Nanobody design against a LuxR-family transcriptional regulator from Paenibacillus larvae

Target sequence: MYTTALFEKLSERETKLLCLLACGYNDKEIAHQLFISRRRVGEIISNLKQKLDVSTRVGLGIIAYHLHLIELQDMKRKSQMASENES

Starting nanobody, numbered sequentially rather than by an antibody scheme: QVQLQESGGGLVQAGESLRLSCAASGGIFSNYSMGWFRQAPGKEREFVASIFWSGISRYAMDFVKGRFTISRDNSKNTLYLQMNSLKPEDTAVYYCAAIDRFSFSREPEDYDYWGQGTQVTVSS

Structure prediction before any mutation:
């Protein structure tokens, strides 16, 4: 059973944004996935920091893991697609 | 492209229990969050419960008072709804639905894939 107090503070959109942020998506990618502006993404990130009492994006990622919203494999960026064969 | 098939519906008496199953095929089941919805005659489709890919659950407050439990078994690609202490007002077609891994929604419009539905009828 997860603690409902902290999770209950998050809206559905905040939850998805927090997950994407924790996975390493940048604000442009998050805005695309959520169908909102980059300015709105920044506003939601600010609200999340305040709600979850953290000051950094790294802190948000740690909280996402603590709340069991992501797993370690999710936290790896899509770096495995960066290596093509030759230059 | 996941395909969903509900089963386990039927006719039961008030106070009895029923367990619905939703079998998923195609795609990777653990990449989806899931939901149960229902539609009674003459009413709009309404949210029953949802479950995150990781197992975090939410329930509709209006008609869920610890009677319903959503669960998933990712090794069997199956979503469940355990319904206890059934009432005639629970009579409806029950649908399972899938949405992307990190979405956690009460809104039927947000779900991408749907089953055909299974009828649950509760007699007094």

All structures here are computed, and every verdict on binding is drawn from those models rather than measured.

Round 1. Assuming the nanobody were built with Ile56→Leu in CDR2, would it be expected to beat the starting design? Result: most likely, yes. Both side chains rest against the target's Phe7, and the binder's Ser103 actually loses a hydrogen bond to target Lys16. Leucine branches farther from the backbone and may fit the aromatic ring more comfortably, but the contacts do not explain the gain. The Leu56 design becomes the baseline.

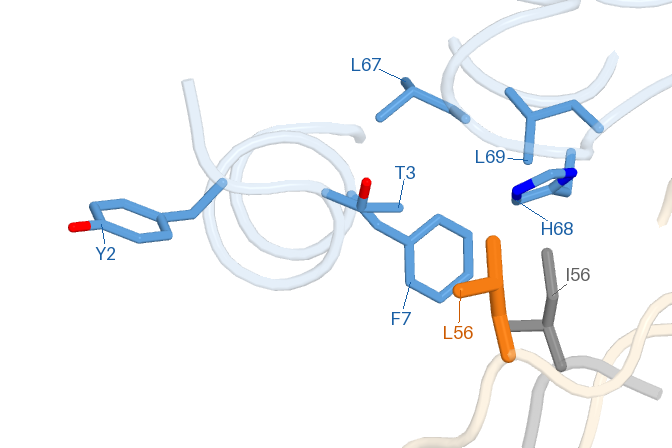
Ile56→Leu near target Phe7, Leu67 and Leu69, with the old side chain gray, the new one orange and target residues blue. The close-ups each come from a single predicted structure, whose polar contacts are dashed; only those that persist from model to model count as bonds in the text.

Round 2. Does Phe52→Tyr in CDR2 render the binder less effective? Result: yes, it is predicted to be far less effective. Phenylalanine touches the target's Thr15, Cys19 and Leu69. Tyrosine keeps Thr15 and Leu69 but loses Cys19, while the binder's Ser103 regains its hydrogen bond. These small shifts hardly account for so large a drop; perhaps the added hydroxyl sits poorly in this largely nonpolar spot. Phe52 stays.

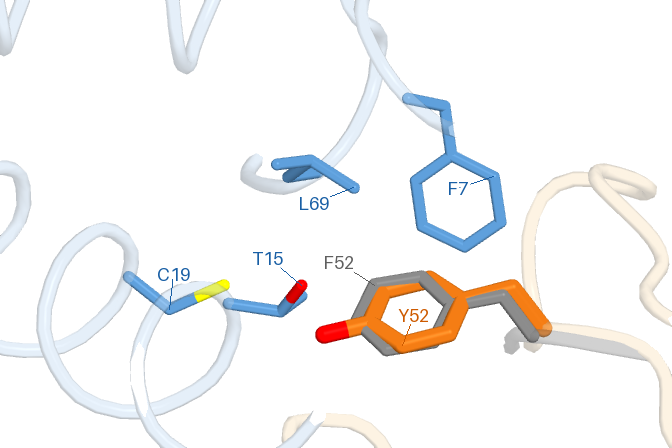
Phe52→Tyr beside target Phe7, Thr15, Cys19 and Leu69.

Round 3. What does Ser54→Tyr in CDR2 do to the computed strength of the complex? Result: it weakens it greatly. Serine lies against the target's His68 and hydrogen-bonds to its backbone. With tyrosine, the nanobody cannot be placed reliably on the target. A small side chain that approaches the backbone so closely probably leaves no room for a ring, and Ser54 is kept.

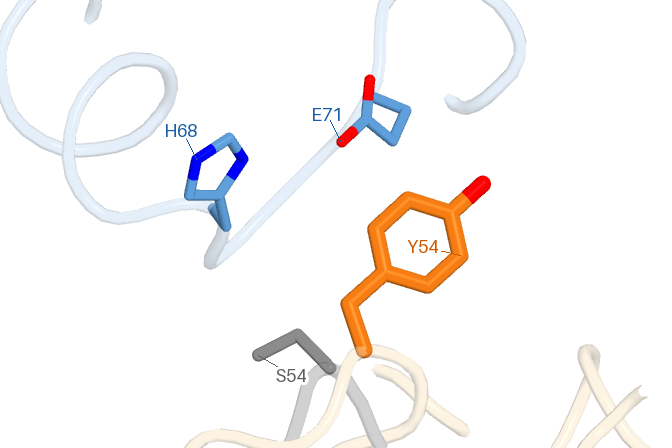
Ser54→Tyr with target His68 and Glu71.

Round 4. Does Ser54→Trp/Leu56→Tyr/Phe102→Gly tend to improve or spoil binding? Result: it is predicted to spoil it badly, leaving no trustworthy arrangement of the complex. In the baseline, Ser54 bonds to target His68, Leu56 meets target Phe7, and Phe102 in CDR3 spans the target's Lys16, Cys19, Cys23, Ile70 and Asp74. Glycine gives up that broad surface, while tryptophan may crowd position 54. The blame cannot be divided among the changes, and none is kept.

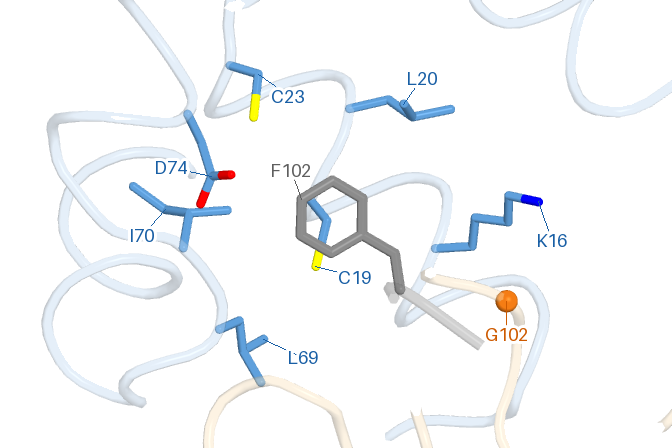
Phe102→Gly, laid onto the baseline pose, among target Lys16, Cys19, Cys23, Ile70 and Asp74.

Round 5. Tighter or looser binding after Arg101→Leu in CDR3? Result: much looser, by prediction. Arginine forms salt bridges with the target's Glu71 and Asp74, although it also lies near the like-charged target Arg77. Leucine can pair with neither acid, and the variant finds no dependable binding position. The salt bridges seem to outweigh any repulsion, so Arg101 remains.

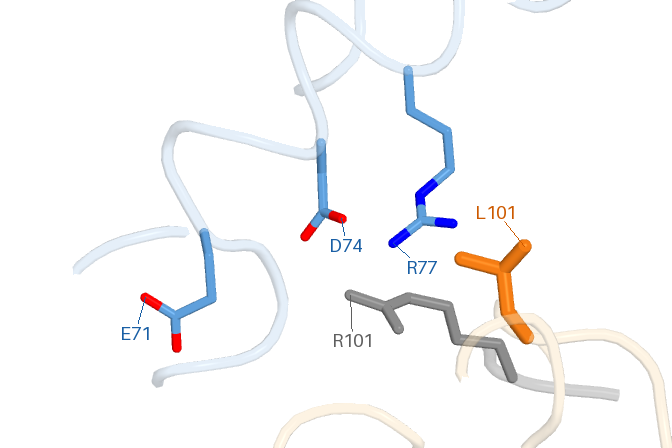
Arg101→Leu with target Glu71, Asp74 and Arg77.

Round 6. Is the Phe102→Leu variant a weaker or stronger partner for the target? Result: weaker, the model suggests. Leucine still touches the target's Lys16 and Cys19 but no longer reaches Cys23, Ile70 or Asp74. Elsewhere, the binder's Ser103 bonds to target Lys16, its Arg106 leans on target Glu12, and its Asp110 no longer sits near that acid, yet these do not compensate. The site appears to need the ring's reach as well as its hydrophobicity. Phe102 stays.

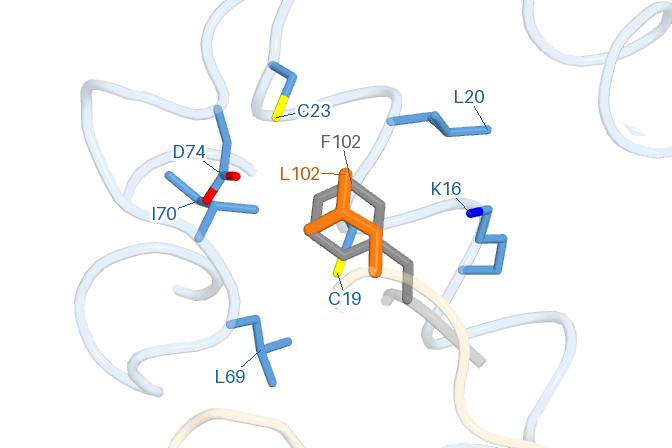
Phe102→Leu among target Lys16, Cys19, Cys23, Ile70 and Asp74.

Round 7. If Leu56→Ile/Phe104→Tyr/Ser105→Asp were built, would it be expected to outdo the baseline? Result: probably not; it would fall far short, and its placement is uncertain. In the baseline, Leu56 touches target Phe7, while in CDR3 Phe104 meets the target's Phe7, Glu12 and Thr15, and Ser105 only grazes Glu12. The starting design held its position with Ile56, so suspicion falls on the new hydroxyl at 104 or an aspartate repelling Glu12. Neither is isolated, and the baseline stands.

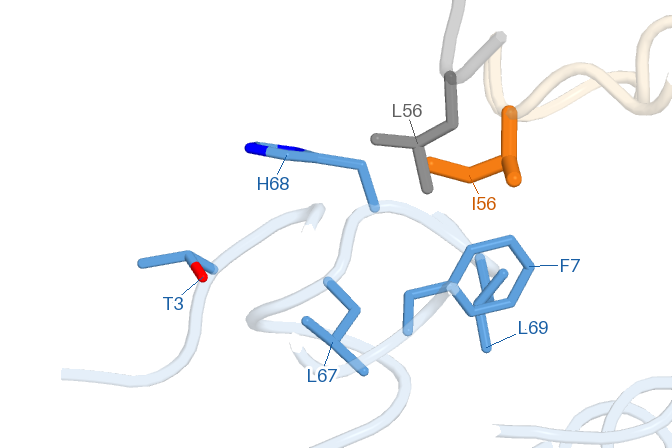
Leu56→Ile near target Phe7, Leu67 and Leu69.

Round 8. Does Arg58→Leu in CDR2 make the nanobody a less effective binder? Result: yes, far less effective in the prediction. Arginine lies along the target's Phe7 and hydrogen-bonds to the backbone of both Phe7 and Leu10. Leucine is shorter and has no side-chain donors, which plausibly explains why no convincing complex emerges. Arg58 is retained.

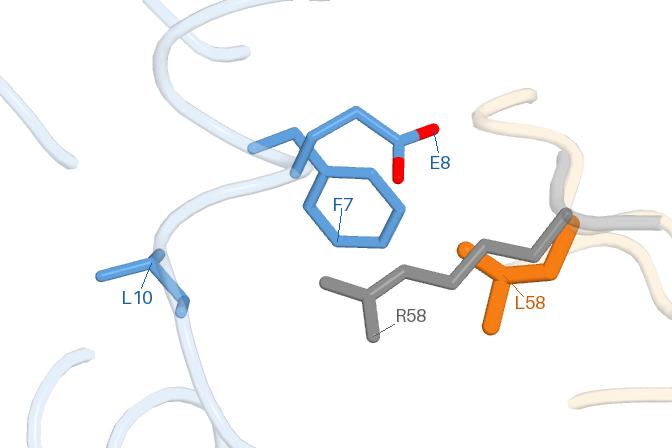
Arg58→Leu, laid onto the baseline pose, with target Phe7, Glu8 and Leu10.

Round 9. What does Leu56→Tyr alone do to the predicted strength of the complex? Result: it strengthens it. Leucine touches only target Phe7, whereas tyrosine also reaches Thr4, Leu67 and Leu69 and hydrogen-bonds to the backbone of Leu67. Its neighbors adjust: Phe52 trades target Cys19 for Phe7, Trp53 picks up target His68, Arg58 stops leaning on Phe7, and Ser103 regains its bond to target Lys16. A large ring with a donor seems to suit this surface by linking two stretches of the target chain, so Tyr56 is an unlikely culprit in round 4. It joins the baseline.

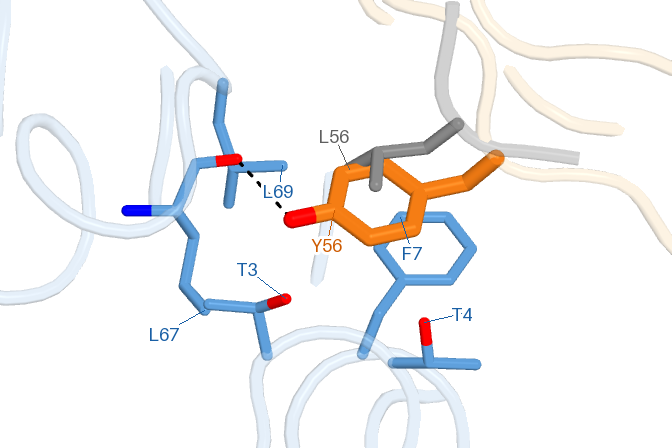
Leu56→Tyr among target Thr4, Phe7, Leu67 and Leu69.

Round 10. Is Tyr56→Trp/Phe104→Thr/Asp110→Glu likely to improve or spoil binding? Result: it is predicted to improve it. Tryptophan keeps the target's Thr4, Phe7 and the bond to the Leu67 backbone, adding Thr3 but no longer resting on Leu67 and Leu69. Thr104 gives up target Phe7 and merely brushes Glu12, and CDR3 position 110 has no lasting target contact before or after. The binder's Arg58 leans on Phe7 again but loses its bond to that backbone, Phe52 leaves Phe7, and Arg106 loses its backbone hydrogen bond with Glu12. This mixed exchange does not explain the gain, and no single change can take the credit. All three enter the baseline.

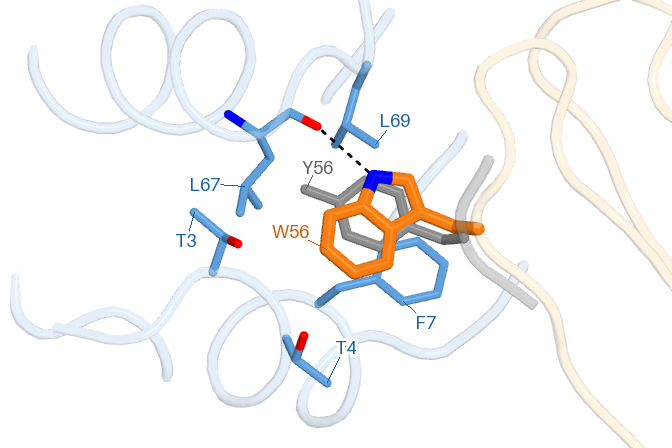
Tyr56→Trp among target Thr3, Thr4, Phe7, Leu67 and Leu69.

Round 11. Tighter or looser after Ser54→His/Trp56→Met/Arg58→Met? Result: far looser, according to the model, which cannot settle on a bound position. The baseline residues hydrogen-bond to the target backbone at His68, Leu67 and Leu10, respectively. Methionine cannot donate such bonds, and histidine is much bulkier than serine, so all three attachments may fail together. The changes are dropped.

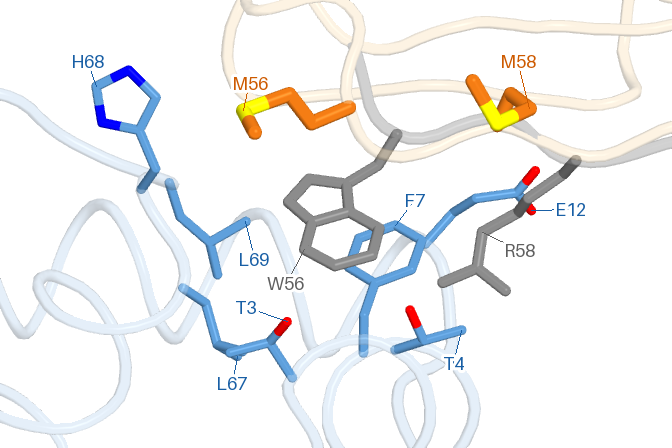
Trp56→Met/Arg58→Met, laid onto the baseline pose, near target Thr4, Phe7, Glu12 and Leu67.

Round 12. Is the variant with only Ser54→His a weaker or stronger partner? Result: much weaker, it appears from the prediction, and without a credible docking position. Histidine can form hydrogen bonds, but probably not from serine's close quarters against target His68. Together with the tyrosine and tryptophan variants, this suggests that size limits position 54. Serine stays.

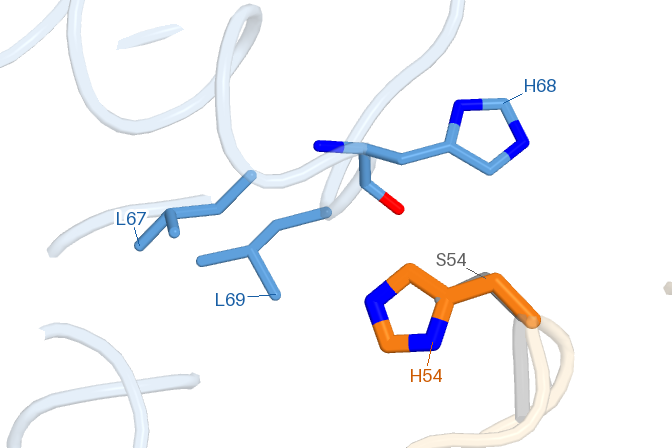
Ser54→His, laid onto the baseline pose, beside target Leu67, His68 and Leu69.

Round 13. Would a nanobody carrying Trp53→Asp/Trp56→Ser/Ser105→Pro be predicted to beat the baseline? Result: probably not; it would trail badly, with no reliable pose. Trp53 in CDR2 covers the target from His68 through Glu71 and hydrogen-bonds to the Leu69 backbone, while Trp56 covers the target's Thr3, Thr4 and Phe7. Removing both rings likely strips away much buried surface. Aspartate may also repel Glu71, and proline may distort CDR3 where Ser105 skims target Glu12. These effects cannot be separated, and nothing is kept.

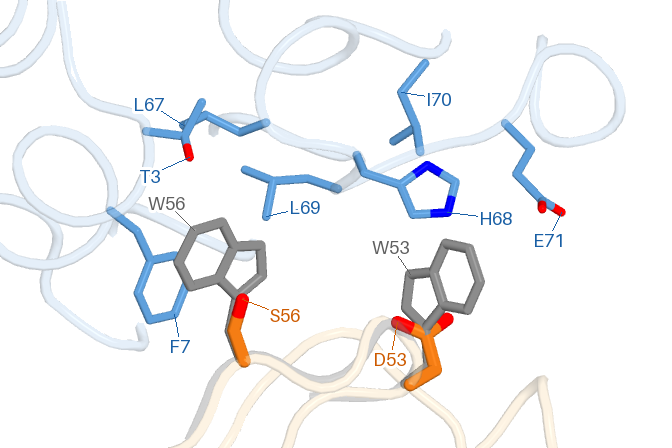
Trp53→Asp/Trp56→Ser, laid onto the baseline pose, with target Thr3, Phe7 and Leu67 through Glu71.

Round 14. Does Arg58→Ala leave the binder less effective? Result: yes, the predicted loss is large. Arginine now lies against the target's Phe7 and Glu12 and bonds to the Leu10 backbone. Alanine is too short to replace these contacts, and the modelled placement becomes unreliable. Since leucine fares similarly, the position seems to need a long side chain with a hydrogen-bonding tip. Arg58 remains.

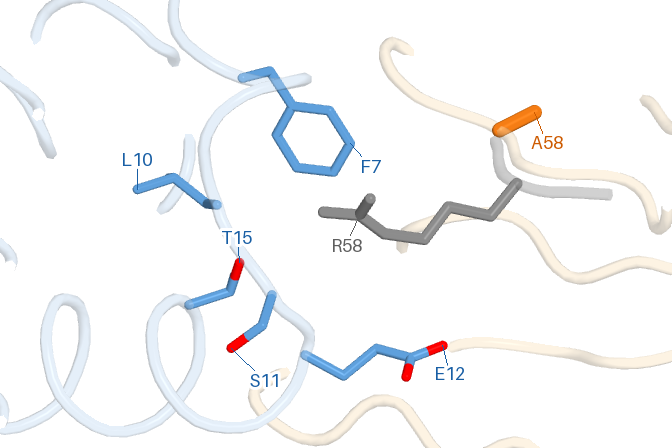
Arg58→Ala, laid onto the baseline pose, near target Phe7, Leu10 and Glu12.

Round 15. What does Phe52→Asp/Arg58→Met/Ser105→Asn do to the modelled complex? Result: it weakens it severely, and no binding arrangement is well supported. Aspartate puts a charge where Phe52 meets the target's Thr15 and Leu69, and methionine lacks arginine's donors for the target's Leu10 backbone. Either could suffice, whereas Ser105 has only a faint contact with target Glu12 to lose. The baseline is unchanged.

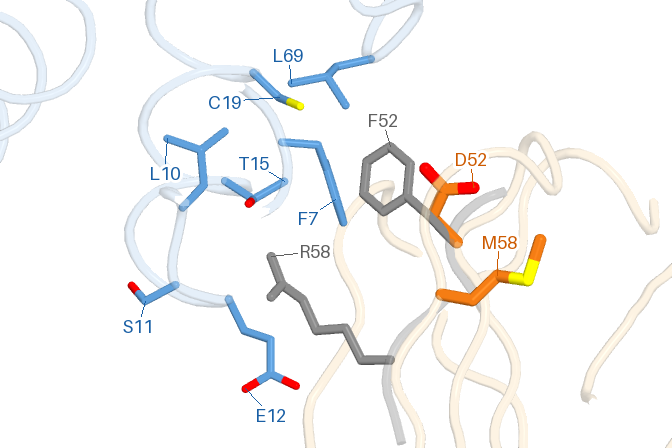
Phe52→Asp/Arg58→Met, laid onto the baseline pose, near target Phe7, Leu10, Thr15 and Leu69.

Round 16. Does Arg101→Asp/Phe102→Leu/Ser103→Asp tend to help or harm binding? Result: it is predicted to harm it greatly, leaving the nanobody's position in doubt. Asp101 would face the target's Glu71 and Asp74 with like charge in place of salt bridges, and Leu102 already falls short of the ring's coverage in round 6. Asp103 might pair with target Lys16, serine's hydrogen-bond partner, but any benefit is invisible here. None is carried forward.

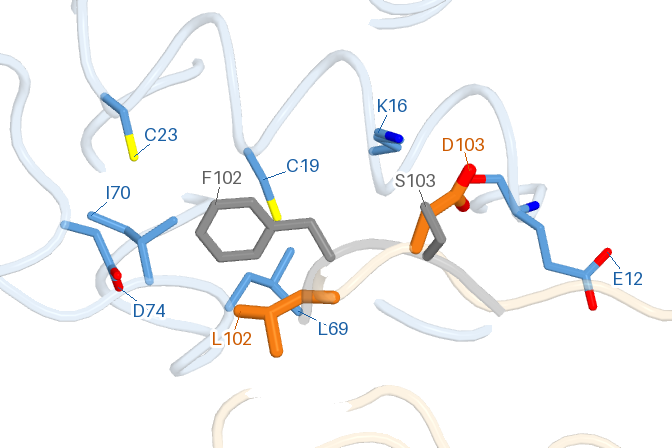
Phe102→Leu/Ser103→Asp, laid onto the baseline pose, with target Lys16, Cys19, Cys23, Ile70 and Asp74.

Round 17. Tighter or looser binding with Ser103→Ile in CDR3? Result: much looser, as computed, with no secure placement. Isoleucine cannot make serine's hydrogen bond to target Lys16. That bond also disappears in round 1, where the design improves, so its loss is an incomplete explanation. The branched, nonpolar side chain may crowd the interface or disturb the loop. Ser103 stays.

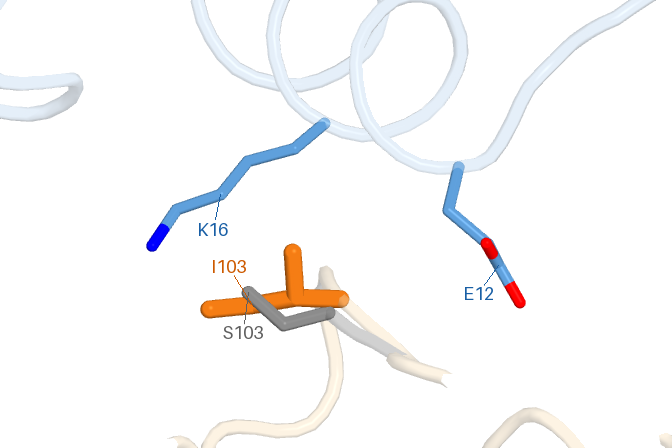
Ser103→Ile, laid onto the baseline pose, beside target Glu12 and Lys16.

The best design is the one from round 10, which differs from the start by Ile56→Trp/Phe104→Thr/Asp110→Glu. It is predicted to bind far better, with a confidently modelled interface.

Final sequence: QVQLQESGGGLVQAGESLRLSCAASGGIFSNYSMGWFRQAPGKEREFVASIFWSGWSRYAMDFVKGRFTISRDNSKNTLYLQMNSLKPEDTAVYYCAAIDRFSTSREPEEYDYWGQGTQVTVSS

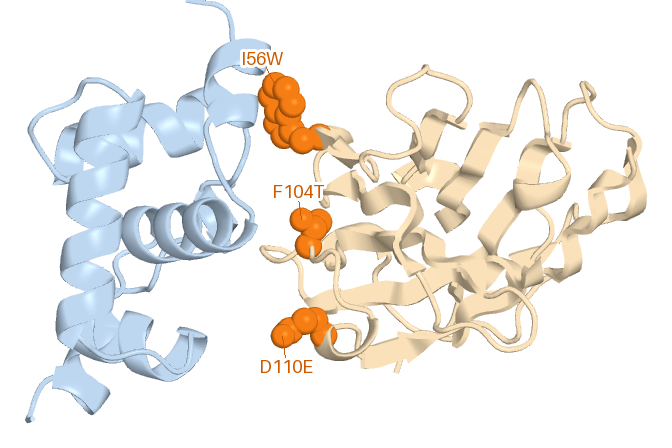
The whole final complex, with the target pale blue, the binder pale orange and side chains that differ from the start as orange spheres.

What, then, does this target want? In CDR2, the predictions favor a large aromatic donor at 56, reaching the target's Thr4, Phe7 and Leu67 backbone. Around it, they favor phenylalanine at 52 against target Thr15 and Leu69, a small serine at 54 for the His68 backbone, and arginine at 58 for the Leu10 backbone. Trp53 covers the target's His68 to Glu71 loop, though it is never changed alone.

In CDR3, they favor a positive charge at 101 for the target's Glu71 and Asp74, a full aromatic ring at 102 across Cys19, Cys23 and Ile70, and a small polar residue at 103 near Lys16. The binder's Asp100 also forms a salt bridge with that lysine but goes untested. Positions 104, 105 and 110 contribute little direct contact in the final model. The predictions argue against a polar group at 52, bulk at 54, a nonpolar side chain at 58, 101 or 103, and anything smaller at 102.